Biochemist: Which surface of the target, UniProt protein O27280, does the antibody Fv cover?

The target sequence is: MDSMNVPEVLEIKRIVEESESVKTFIFSWDFRREVRPGQFVMVWDFRDEKPMSVSLIDPVRSEIGISIRRVGEFTDRVHGLSEGDLLGIRGPYGRGFELMGRDILLVGGGIGMAPLAALADEATARGMRVDALVAARTADELLFLDRLEAAGVNISTCTDDGSCGFKGFAHERLLTLEENHDMAAVCGPEPMMFQVMRILDERDVPAQLSLERYMKCAVGICGQCCLDDTGFRVCAEGPVFWSQELSRVREFGRYRRDPAGRRVPW

The starting Fv is: VH: EVQLLESGGVLVQPGGSLRLSCAASGFTFSSYGMTWVRQAPGKGLEWVSGISGRGGSTYFADSVKGRFTISRDNSKNTLYLQMNSLKGEDTAVYYCARKWDYSGYFDYWGQGTLVTVSS VL: DIQMTQSPSSLSASVGDSITITCRASQSISSYLNWYQQKPGKAPNLLIYAASSLQSGVPSRFSGSGSGTDFTLTIRTLQPEDFATYYCQQSDSTPLTFGPGTVVDFR

Structural biologist: The patch of interest spans beta strands, loops and some helical residues. Nothing here has been made or assayed; all structures and binding effects are predictions. H: and L: mark the antibody's heavy and light chains, each numbered sequentially, and target residues have no prefix. The starting Fv, our first parent sequence, has no reliable placement on the target.

Biochemist: What do H:S31T, H:S57R and H:D101Q do, one in each heavy-chain CDR?

Structural biologist: Predicted affinity stays just as poor. This candidate has no convincing pose either, so there are no contacts to interpret, and the parent sequence stands.

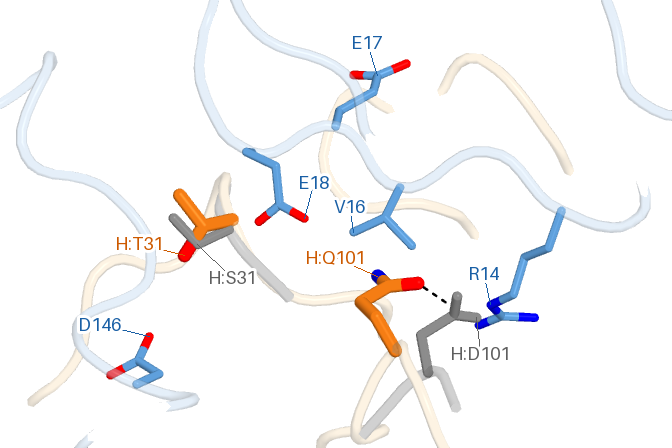
H:D101Q and H:S31T near target Val16, Glu17 and Asp146, with the old binder overlaid on the new pose, old side chains gray, new ones orange and target residues blue. The close-ups each come from a single predicted structure, whose polar contacts are dashed; the discussion ignores those that don't recur across predictions.

Biochemist: And H:G56S in CDR-H2, with H:D101Q, H:S103E and H:Y105H in CDR-H3?

Structural biologist: Again, no change in affinity is expected. The placement remains uncertain, and none of these mutations is kept.

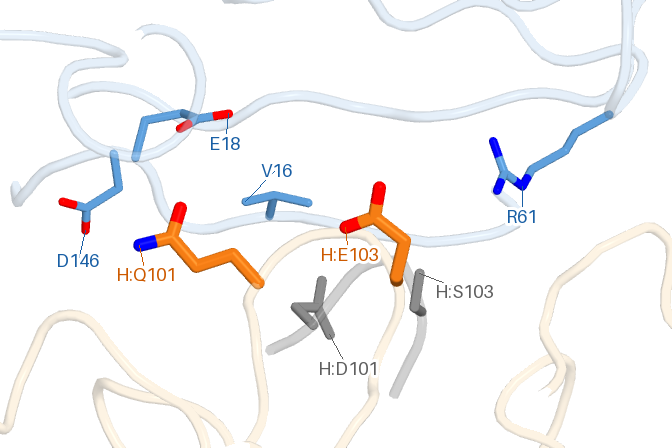
H:D101Q and H:S103E, overlaid in the new pose, with target Val16, Glu18, Arg61 and Asp146.

Biochemist: What about H:R54S in CDR-H2, with H:W100D and H:D101Q in CDR-H3?

Structural biologist: Predicted affinity rises sharply, and this becomes the parent sequence. A defined pose appears, with H:Ser54 hydrogen-bonding to Glu17 through both backbone and side chain. H:Gln101 rests against Val16 and hydrogen-bonds to the Glu17 backbone, while H:Asp100 has no lasting contact. Neutral polar groups seem to suit this strand, but no mutation can take sole credit, and H:D101Q does not rescue the earlier candidates.

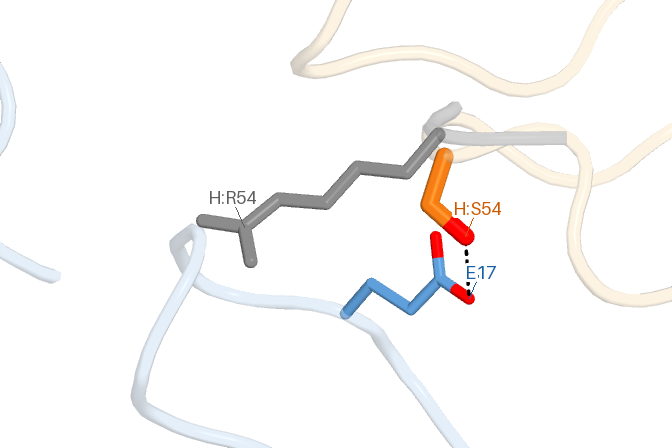
H:R54S, overlaid in the new pose, with target Glu17.

Biochemist: How does H:K99D, in CDR-H3, fare alone?

Structural biologist: It is expected to reduce affinity greatly, and is dropped. The pose becomes uncertain, although H:Lys99 has no persistent target contact to lose. Reversing the charge beside H:Asp100 may disturb the loop.

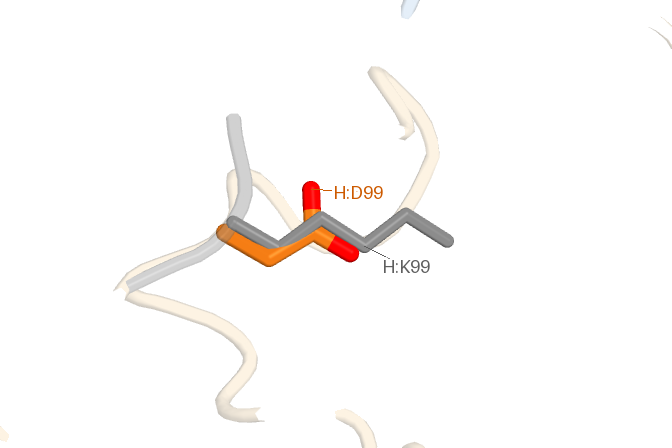
H:K99D, overlaid in the new pose, with no target residue close enough to draw.

Biochemist: Suppose H:S30R in CDR-H1 is combined with H:S54R and H:S57K?

Structural biologist: Predicted affinity falls steeply, so the parent sequence stays. Of the three serines, only H:Ser54 consistently engages the target, at Glu17, and the candidate cannot be placed reliably. Any of the three added positive charges could be responsible.

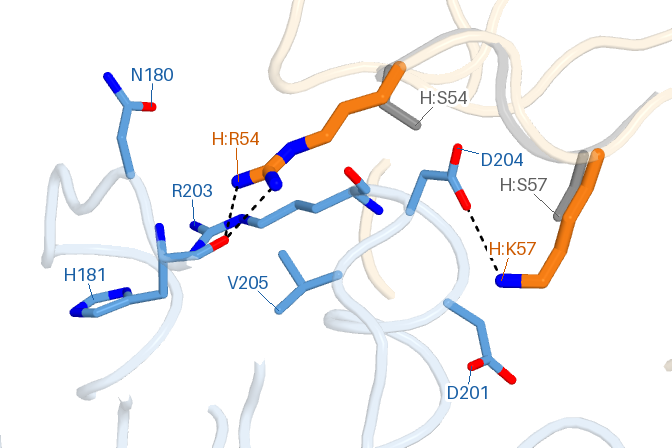
H:S54R and H:S57K, overlaid in the new pose, with target Asp201, Arg203 and Asp204.

Biochemist: What happens with H:Y102F in CDR-H3 and L:Y32Q in CDR-L1?

Structural biologist: The pair is expected to reduce affinity severely, and both tyrosines stay. H:Tyr102 lies against Val16, Ile26 and Leu56 and hydrogen-bonds to Glu18 and Arg147. L:Tyr32 nestles among Arg14, Arg61 and Glu63, hydrogen-bonding to the last. Phenylalanine lacks the hydroxyl and glutamine lacks the ring; either loss might explain why no clear pose survives.

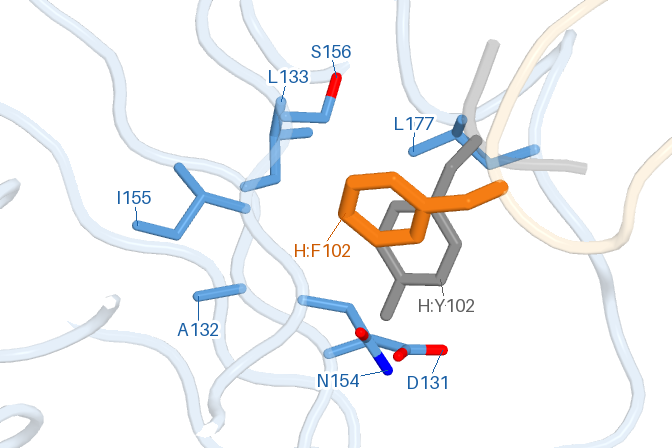
H:Y102F, overlaid in the new pose, with target Leu133, Ile155 and Leu177.

Biochemist: And H:S57R by itself?

Structural biologist: There is a large fall in predicted affinity, so serine is retained. H:Ser57 has no stable target contact, so lost bonds do not explain why the pose becomes unreliable. A long, positive side chain seems unwelcome here, which also casts suspicion on the earlier H:S57K.

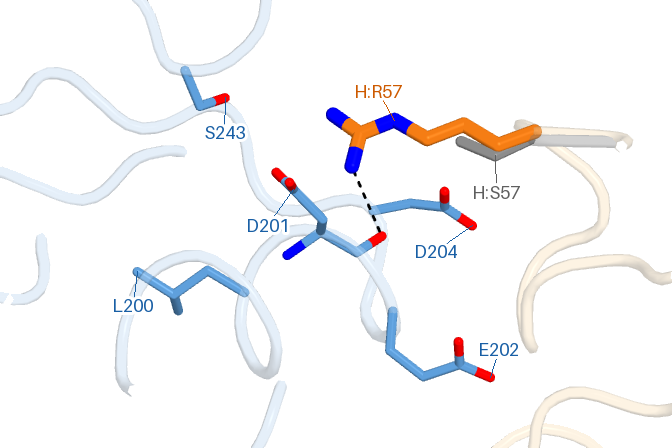
H:S57R, overlaid in the new pose, with target Asp201, Glu202 and Asp204.

Biochemist: What do H:S30R and H:S54R give alongside H:S103E?

Structural biologist: This candidate is expected to enhance affinity greatly, and becomes the parent sequence. H:Arg30 forms a salt bridge with Asp140, where serine had no regular partner. H:Arg54 keeps the backbone bond to Glu17, lies along Glu17, Ser19 and Glu20, and pairs with Glu20's charge. H:Glu103 replaces a hydrogen bond to Arg61 with a salt bridge, and the L:Ser31 backbone gains a bond to Arg61 too. Each new charge meets an opposite one, which plausibly explains the gain, though their shares are unknown.

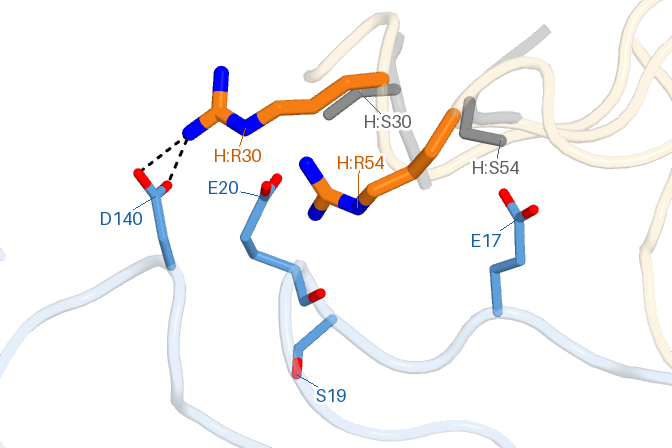
H:S54R and H:S30R with target Glu17, Ser19, Glu20 and Asp140.

Biochemist: How about H:S57T with L:S93D in CDR-L3?

Structural biologist: Predicted affinity is about level, and neither is adopted. Threonine only grazes Glu17, as serine does, and neither L:Ser93 nor L:Asp93 holds a target contact. The H:Gly53 backbone bond to Glu17 and the H:Arg54 bridge to Glu20 disappear at no evident cost.

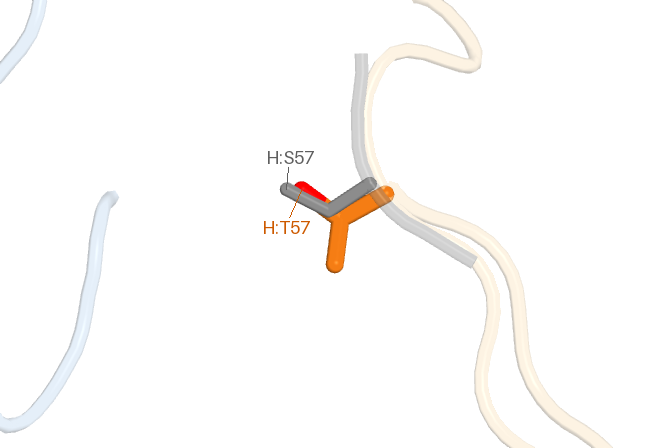
H:S57T, with no target residue close enough to draw.

Biochemist: What of H:S57R and H:T58I in CDR-H2, plus H:Y108P in CDR-H3?

Structural biologist: Predicted affinity falls a long way, leaving the parent sequence in place. The replaced residues offer only a glancing contact between H:Ser57 and Glu17, yet the defined pose is lost. H:S57R is the likeliest cause, given its effect alone.

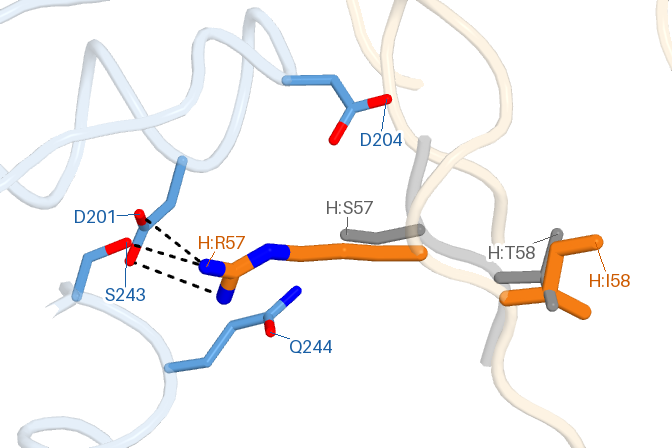
H:S57R and H:T58I, overlaid in the new pose, with target Asp201, Asp204, Ser243 and Gln244.

Biochemist: And H:K99D paired with H:Y108P?

Structural biologist: They are expected to reduce affinity, and are not carried forward. Neither position engages the target steadily, before or after. Elsewhere, the H:Arg54 bridge to Glu20 is lost, but so is a close approach of like charges between L:Asp92 and Glu63. The contacts give no clear answer, though an indirect effect of H:K99D would fit its earlier result.

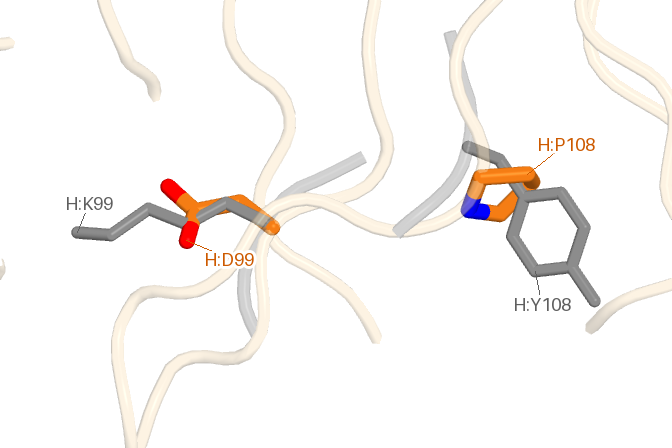
H:K99D and H:Y108P, with no target residue close enough to draw.

Biochemist: What follows from H:R54S, H:G56S and H:Y108P together?

Structural biologist: Predicted affinity rises, and all three enter the parent sequence. H:Ser54 gives up arginine's packing and Glu20 bridge, but keeps the backbone bond to Glu17 and adds one from its hydroxyl. H:Ser56 bonds to Glu17 through its side chain, where glycine used its backbone. H:Pro108 has no steady partner, and H:Tyr59 loses its packing against Glu83. Surrounding the Glu17 carboxylate with hydroxyls may outweigh those losses, although no mutation is isolated.

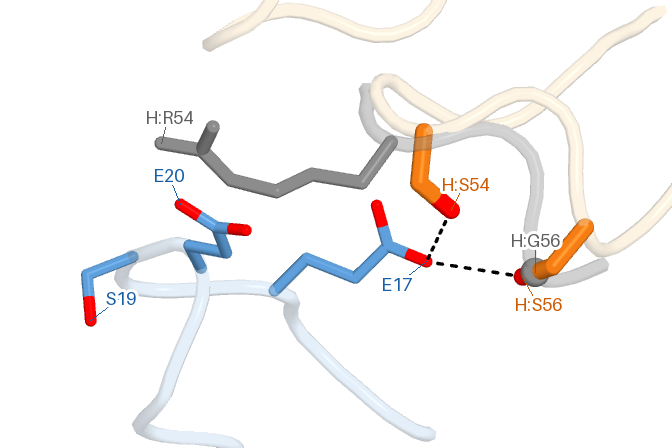
H:R54S and H:G56S with target Glu17, Ser19 and Glu20.

Biochemist: How do H:S56H and L:Y32Q compare with that?

Structural biologist: Affinity is predicted to fall sharply, so both are discarded. The candidate has no dependable pose. It removes the H:Ser56 hydroxyl that bonds to Glu17, along with L:Tyr32, which here hydrogen-bonds to Arg14 and Glu63 and leans on Arg61. Both candidates carrying L:Y32Q fare badly, suggesting that the tyrosine matters, but histidine could also crowd Glu17.

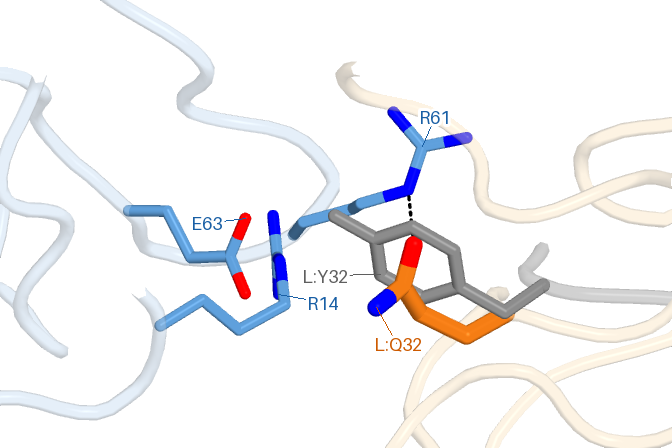
L:Y32Q with target Arg14, Arg61 and Glu63.

Biochemist: What about H:Y59E in CDR-H2, L:S31E in CDR-L1 and L:D92E in CDR-L3?

Structural biologist: These are expected to reduce affinity substantially, and the parent sequence is unchanged. H:Glu59 swaps tyrosine's hydrogen bond to Glu83 for a like charge beside it. L:Glu31 touches Val60 but loses serine's bonds to Arg61. L:Glu92 keeps the salt bridge to Lys13, yet loses the backbone bond to Arg14 and sits near Glu63. Repulsion and lost hydrogen bonds probably outweigh the new packing of H:Gln101 against Glu17.

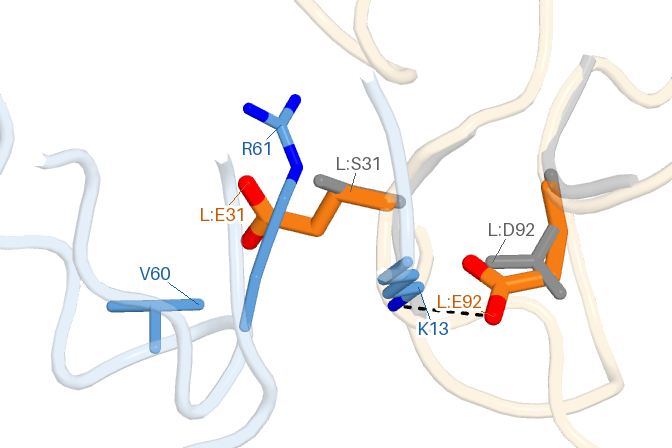
L:D92E and L:S31E with target Lys13, Val60 and Arg61.

Biochemist: Which candidate is best overall?

Structural biologist: The one carrying H:S30R, H:R54S, H:G56S, H:W100D, H:D101Q, H:S103E and H:Y108P, with the original light chain. Its predicted affinity is far above that of the starting Fv, and its interface is modelled with confidence.

Its sequence is: VH: EVQLLESGGVLVQPGGSLRLSCAASGFTFRSYGMTWVRQAPGKGLEWVSGISGSGSSTYFADSVKGRFTISRDNSKNTLYLQMNSLKGEDTAVYYCARKDQYEGYFDPWGQGTLVTVSS VL: DIQMTQSPSSLSASVGDSITITCRASQSISSYLNWYQQKPGKAPNLLIYAASSLQSGVPSRFSGSGSGTDFTLTIRTLQPEDFATYYCQQSDSTPLTFGPGTVVDFR

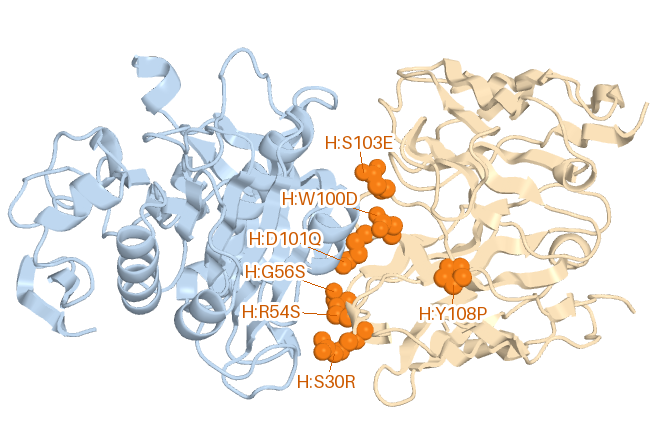
The whole final complex, with the target pale blue, the binder pale orange and side chains that differ from the start as orange spheres.

Biochemist: So what does this target want from a binder?

Structural biologist: The predictions favor small hydrogen-bond donors around Glu17: H:Ser52, H:Ser54, H:Ser56 and the H:Gly53 backbone, with neutral H:Gln101 against Val16. They favor tyrosines that both pack and hydrogen-bond, namely H:Tyr102 among Val16, Glu18, Ile26 and Arg147, and L:Tyr32 among Arg14, Arg61 and Glu63. Complementary charges pair H:Arg30 with Asp140, H:Glu103 with Arg61 and L:Asp92 with Lys13. Further hydrogen bonds link H:Tyr32 to Asp146, H:Tyr59 to Glu83 and L:Ser31 to Arg61.

The clearest things to avoid are H:S57R and H:K99D, each predicted to be harmful alone despite replacing a residue with little target contact. Less certainly, because those mutations come in groups, the predictions also favor keeping the interface tyrosines and adding no glutamate beside Glu83 or Glu63.